Engineer: The target is a bacterial addiction module antidote protein, or possibly one domain of it: MRKRKFRTFDEFEVEYYKKHPEELKSYIEVALEEFQKDGDERAFLAAIAVAAKVRGGVSKLSKQTGLNRENLYRSFFKSDPRLSNFVKIINSLGISLRIA

The starting binder is a nanobody: EVQLVESGGGLVQPGGSLRLSCAASGFTVSKSTMYWVRQAPGKGLEWVSEIKGRKGITKYPDSVKGRFTISRDNAKNTLYLQMNSLRPEDTAVYYCAKQDYSGDDYGSVYRGQGTLVTVSS

How does it sit?

Analyst: It has no reliably predicted position on the target. All structures and outcomes here are computed rather than measured, so real binding may differ. Numbering runs sequentially along each chain, without an antibody scheme.

Engineer: The first step changes binder arginine 54 to lysine in CDR2, with aspartate 100 to isoleucine and tyrosine 101 to valine in CDR3. Is predicted binding worse or better?

Analyst: Worse, so the starting design remains the current lead. Neither version docks convincingly, leaving no contacts to explain the loss.

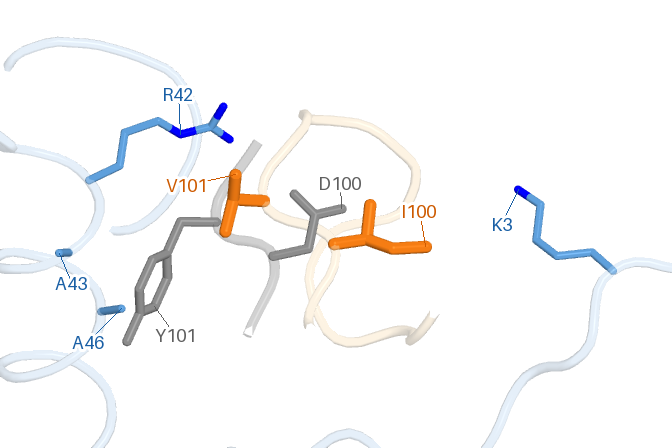
Binder tyrosine 101 to valine and aspartate 100 to isoleucine, with old side chains gray, new ones orange, and target Lys3, Arg42, Ala43 and Ala46 blue. Each close-up shows one of several predicted models, with close polar atoms joined by dashes; the discussion ignores those that don't recur across predictions.

Engineer: Is the variant with aspartate 105 to glutamate, in CDR3, predicted to be a poorer binder?

Analyst: No, about equivalent, and it is not adopted. The substitution lengthens the side chain while preserving its charge, and placement stays uncertain.

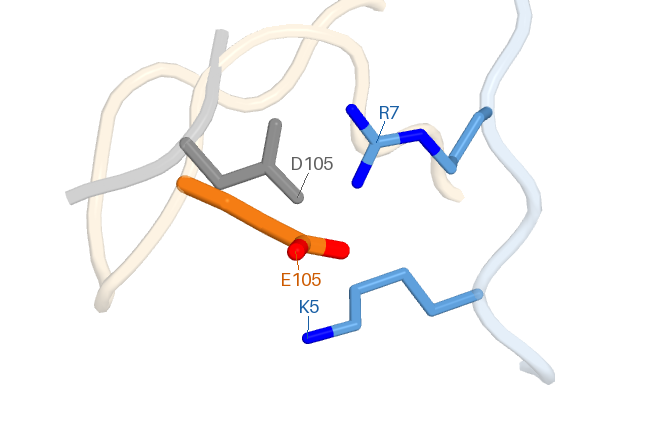
Binder aspartate 105 to glutamate, with target Lys5 and Arg7.

Engineer: Does combining tyrosine 101 to aspartate, aspartate 105 to glutamate and tyrosine 106 to valine in CDR3 gain or lose predicted affinity?

Analyst: It loses predicted affinity. No contacts are dependable, but the glutamate alone changes little, which casts suspicion on replacing one or both tyrosines.

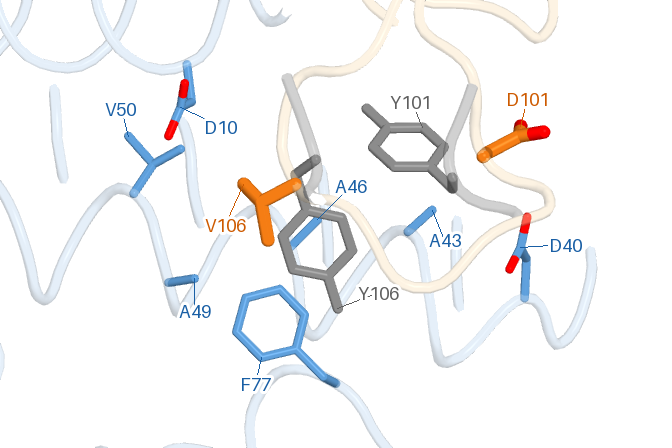
Binder tyrosine 106 to valine and tyrosine 101 to aspartate, with target Asp10, Asp40, Ala46 and Phe77.

Engineer: Does serine 102 to tryptophan, also in CDR3, favour or disfavour modelled binding?

Analyst: It disfavours it. The binder remains unsettled despite the large aromatic ring, and the cause is unclear.

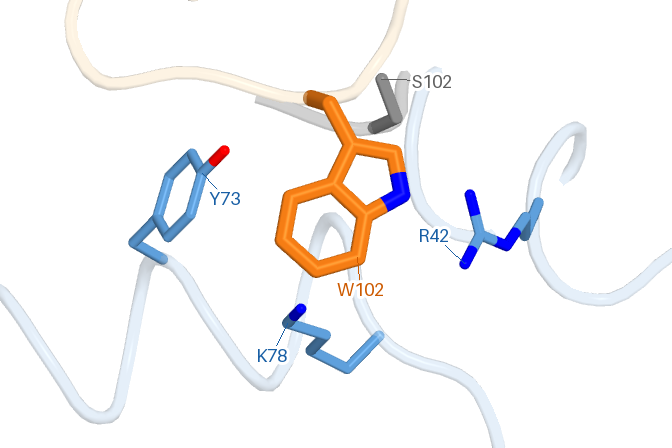
Binder serine 102 to tryptophan, the old binder overlaid on the new pose, with target Arg42, Tyr73 and Lys78.

Engineer: Does lysine 59 to asparagine in CDR2 leave predicted affinity intact?

Analyst: No, it drops. Asparagine is shorter and neutral, though still polar, and there is no trustworthy interface to interpret.

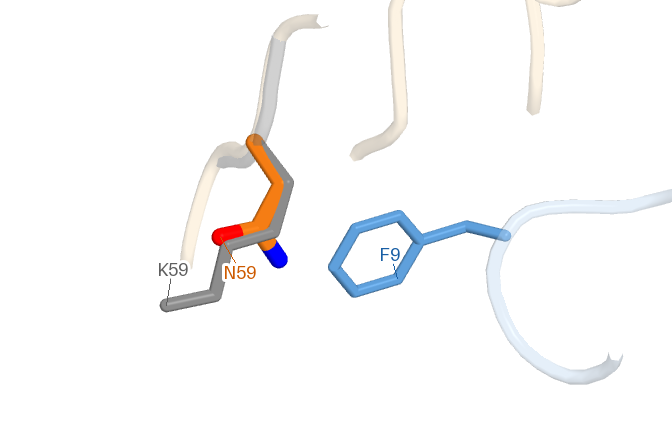
Binder lysine 59 to asparagine, the old binder overlaid on the new pose, with target Phe9.

Engineer: Take threonine 33 to asparagine in CDR1, with aspartate 100 to glutamate and aspartate 104 to tryptophan in CDR3. How is that variant expected to bind?

Analyst: More weakly than the current lead, in the prediction. Its placement is unresolved, and this step cannot separate the substitutions.

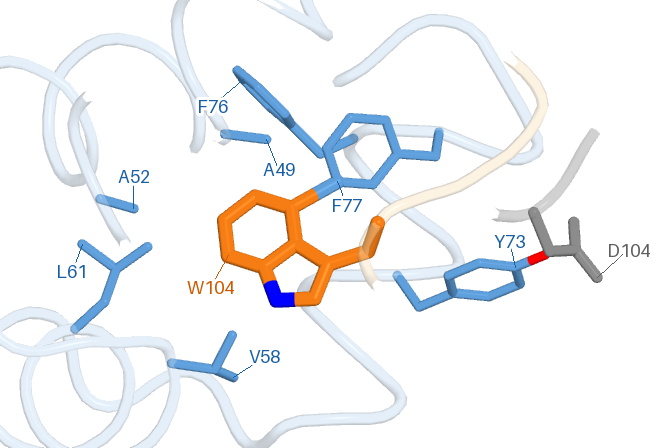
Binder aspartate 104 to tryptophan, the old binder overlaid on the new pose, with target Leu61, Tyr73, Phe76 and Phe77.

Engineer: Is predicted binding worse or better with binder tyrosine 101 to valine alone?

Analyst: Worse. Docking remains uncertain, but the result suggests that the tyrosine offers something a small branched side chain cannot.

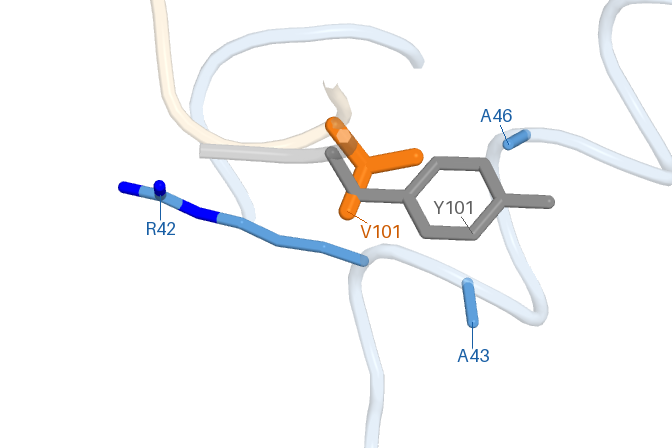
Binder tyrosine 101 to valine, with target Arg42, Ala43 and Ala46.

Engineer: Does aspartate 100 to glutamate alone make the nanobody a poorer predicted binder?

Analyst: Yes, a poorer one. Charge is conserved, so length may matter, although no reliable contacts confirm that. The starting design is still the current lead.

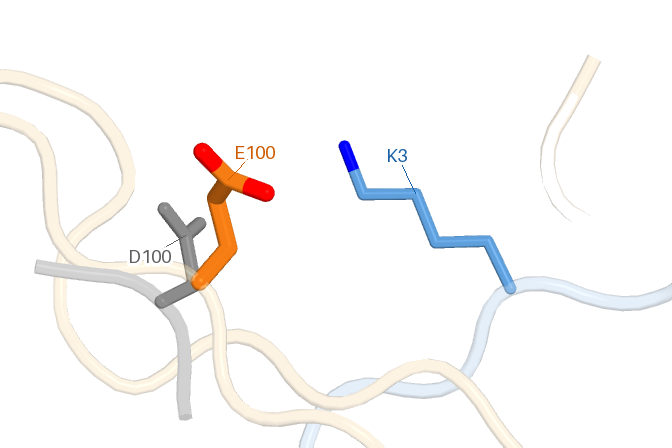
Binder aspartate 100 to glutamate, with target Lys3.

Engineer: Binder Lys59 has no established partner. Does lysine 59 to isoleucine gain or lose predicted affinity?

Analyst: It gains predicted affinity and becomes the current lead. The binder now has a credible pose, with Ile59 against Tyr16 and Tyr17 on a target helix. These rings probably suit a nonpolar neighbour better than charged lysine or polar asparagine.

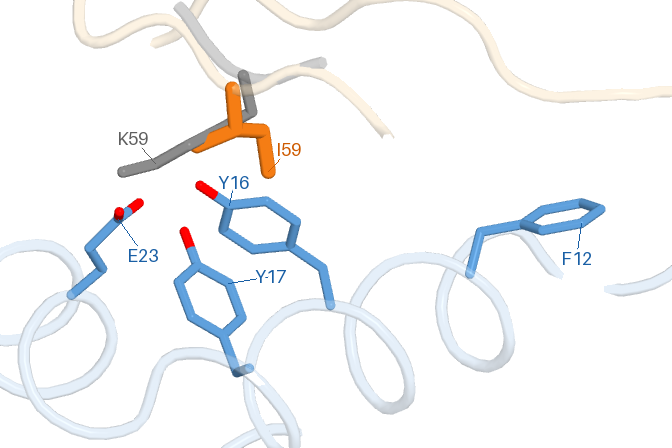
Binder lysine 59 to isoleucine, with target Phe12, Tyr16, Tyr17 and Glu23.

Engineer: What about binder glutamate 50 to arginine, isoleucine 59 to leucine and serine 102 to glutamate?

Analyst: Beforehand, Glu50 in CDR2 lies against the like-charged target Glu13, Ile59 meets the two target tyrosines, and Ser102 grazes target Lys3. The combination disfavours predicted binding and is dropped. The pose becomes unreliable again. Reversing a repulsive charge looks helpful on paper, but its effect cannot be separated from the other substitutions.

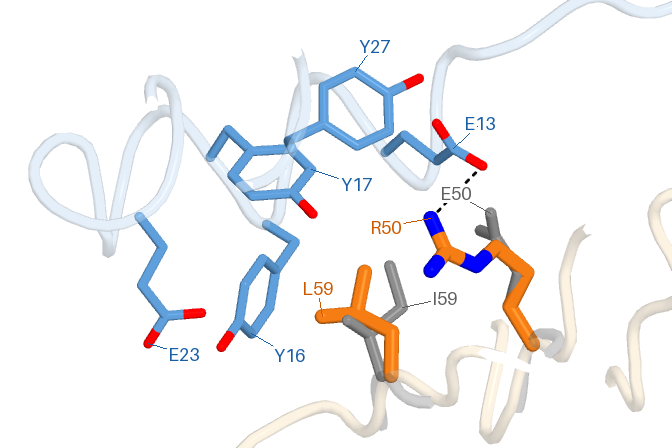
Binder isoleucine 59 to leucine and glutamate 50 to arginine, with target Glu13, Tyr16 and Tyr17.

Engineer: Do glutamine 99 to lysine and tyrosine 110 to aspartate, both in CDR3, leave predicted affinity intact?

Analyst: Gln99 only brushes target Phe9, while Tyr110 rests on target Lys3. With the pair, predicted affinity actually increases, and both are carried forward. Lys99 forms a salt bridge with target Glu13, and Asp110 another with target Lys5.

The pose shifts too. Binder Tyr35 now meets target Phe12 and Glu13, hydrogen bonding to the latter, while binder Lys52 loses its bridge to Glu13 and binder Ala97 leaves target Phe9. Better charge pairing probably helps, though neither substitution earns sole credit.

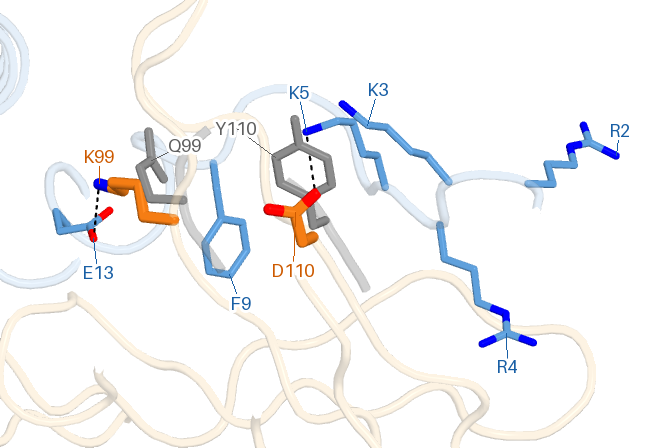
Binder tyrosine 110 to aspartate and glutamine 99 to lysine, with target Lys3, Lys5, Phe9 and Glu13.

Engineer: Binder Tyr106 leans on target Phe77. How is the tyrosine 106 to tryptophan variant expected to bind?

Analyst: It is predicted to bind more weakly, so the current lead stands. Yet the tryptophan reaches target Leu45, Ala46, Ala49, Phe76 and Phe77, and binder Gly107 gains a backbone hydrogen bond with target Thr8. These added contacts do not explain the loss.

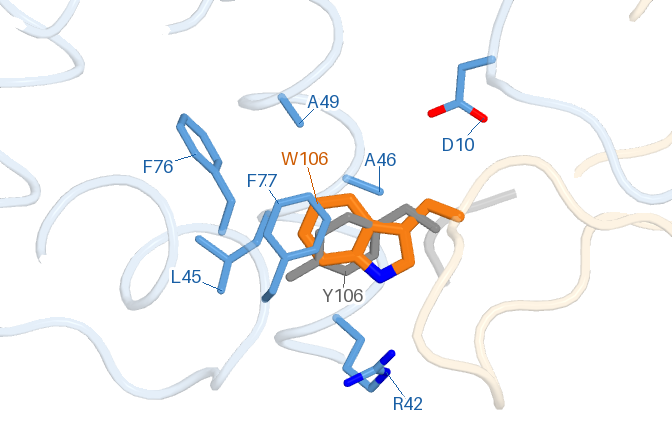
Binder tyrosine 106 to tryptophan, with target Leu45, Ala46, Ala49, Phe76 and Phe77.

Engineer: In CDR2, Lys52 hydrogen bonds to target Tyr17 and lies against target Tyr27. Is predicted binding worse or better with lysine 52 to methionine?

Analyst: Better, and it joins the current lead. Met52 nestles against target Tyr27, Val30 and Ala31. A flexible, uncharged chain probably suits this hydrophobic helical patch well enough to outweigh the lost hydrogen bond.

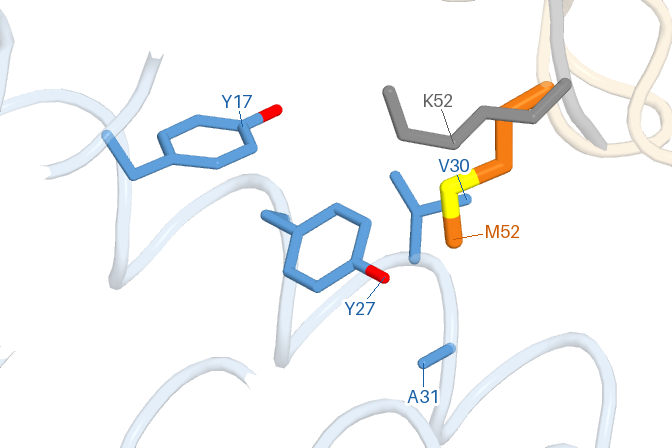
Binder lysine 52 to methionine, with target Tyr17, Tyr27, Val30 and Ala31.

Engineer: Do glycine 53 to tyrosine and lysine 55 to histidine, in CDR2, make a poorer predicted binder?

Analyst: Gly53 skims target Val30 and Glu34, and Lys55 forms a salt bridge with target Glu33. The variant is predicted to be poorer and is set aside. Tyr53 hydrogen bonds to target Asp38 and Asp40, His55 to target Glu33 and Glu34, and packing around target Phe9 grows. However, the salt bridge disappears, as does the packing of binder Arg54 on target Lys37 and binder Arg111 on target Lys5. Losing the charge or crowding the glycine's place could be responsible.

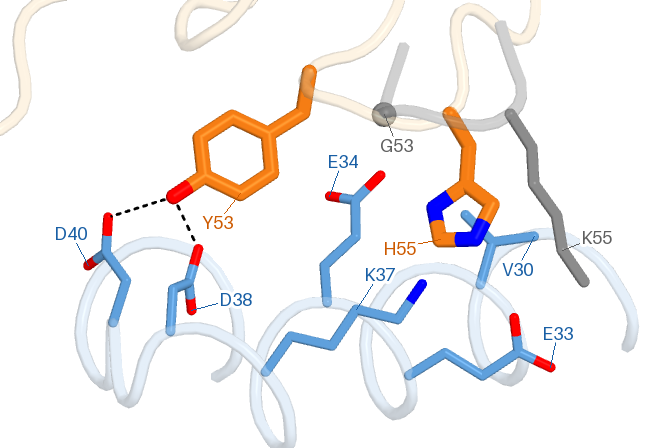
Binder lysine 55 to histidine and glycine 53 to tyrosine, with target Glu33, Glu34, Asp38 and Asp40.

Engineer: Does CDR3 tyrosine 101 to glutamine with glycine 103 to tyrosine gain or lose predicted affinity?

Analyst: Tyr101 covers target Phe9, Arg42, Ala43 and Ala46, and both binder residues make backbone hydrogen bonds to that arginine. The variant loses predicted affinity and is not kept. Gln101 retains only target Ala43, and Tyr103 rests on target Arg42. Both hydrogen bonds vanish, along with the contacts of binder Met52 with target Ala31 and binder Ser108 with target Lys5. Losing the ring at 101 is a plausible cause, consistent with valine there, but this step does not isolate it.

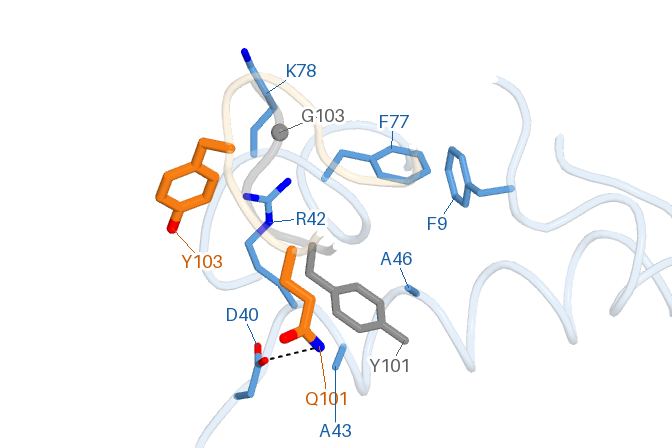
Binder tyrosine 101 to glutamine and glycine 103 to tyrosine, with target Phe9, Arg42, Ala43 and Ala46.

Engineer: Do binder lysine 55 to arginine, isoleucine 57 to leucine and tyrosine 106 to aspartate favour or disfavour modelled binding?

Analyst: Going in, Lys55 pairs with target Glu33, its CDR2 neighbour Ile57 touches target Val30, and Tyr106 meets target Phe77. Together the substitutions favour modelled binding, and all are kept. Arg55 preserves the salt bridge and adds packing on target Val30, while Leu57 spreads across target Ser26, Tyr27 and Val30. Asp106 scarcely reaches target Phe9, and binder Trp47 gains contact with target Phe6. Fuller coverage of the helix may explain the gain, but the individual contributions are unknown.

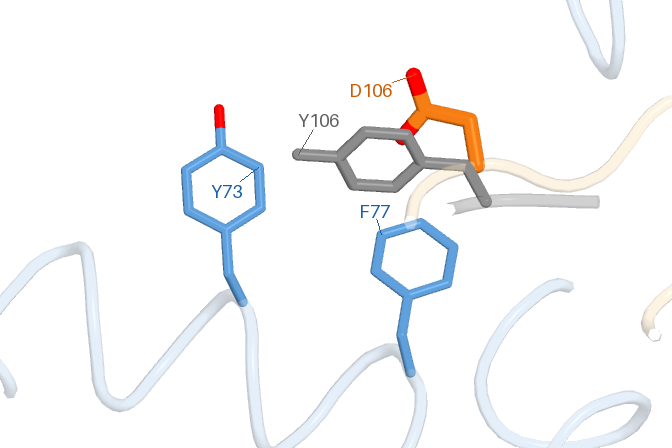
Binder tyrosine 106 to aspartate, with target Tyr73 and Phe77.

Engineer: Which design is best overall?

Analyst: That one, with a confidently modelled interface and far better predicted binding than the start. It carries Met52, Arg55, Leu57, Ile59, Lys99, Asp106 and Asp110: EVQLVESGGGLVQPGGSLRLSCAASGFTVSKSTMYWVRQAPGKGLEWVSEIMGRRGLTIYPDSVKGRFTISRDNAKNTLYLQMNSLRPEDTAVYYCAKKDYSGDDDGSVDRGQGTLVTVSS

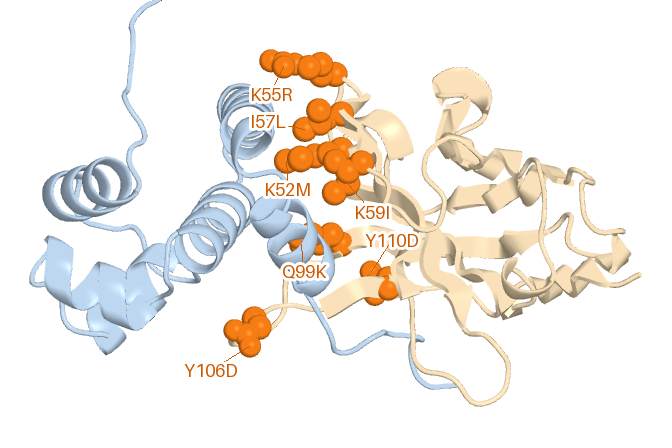
The whole final complex, with the target pale blue, the binder pale orange and side chains that differ from the start as orange spheres.

Engineer: What does this target want from a binder?

Analyst: The predictions favour nonpolar CDR2 side chains against its helices. The clearest cases are Ile59 on target Phe12, Tyr16 and Tyr17, and Met52 on target Tyr27, Val30 and Ala31, with binder Leu57 alongside. They also favour positive partners for its acids, Lys99 for target Glu13 and Arg55 for target Glu33, though that evidence comes from combined substitutions.

Unchanged binder residues carry much of the rest. Arg54 pairs with target Glu34, Tyr35 hydrogen bonds to target Glu13, and the Tyr101 ring lies by target Phe9 and Arg42. Framework Val37, Leu45, Trp47 and Tyr95 surround target Phe6, while Val109 and Arg111 bond backbone to backbone with target Phe6 and Arg4. In the final pose, the salt bridge to target Lys5 comes from binder Asp100 rather than Asp110.

The predictions argue against replacing binder Tyr101, lengthening Asp100, or placing asparagine at 59 or tryptophan at 102 or 106. They favour matching each patch's chemistry over simply adding bulk and contacts.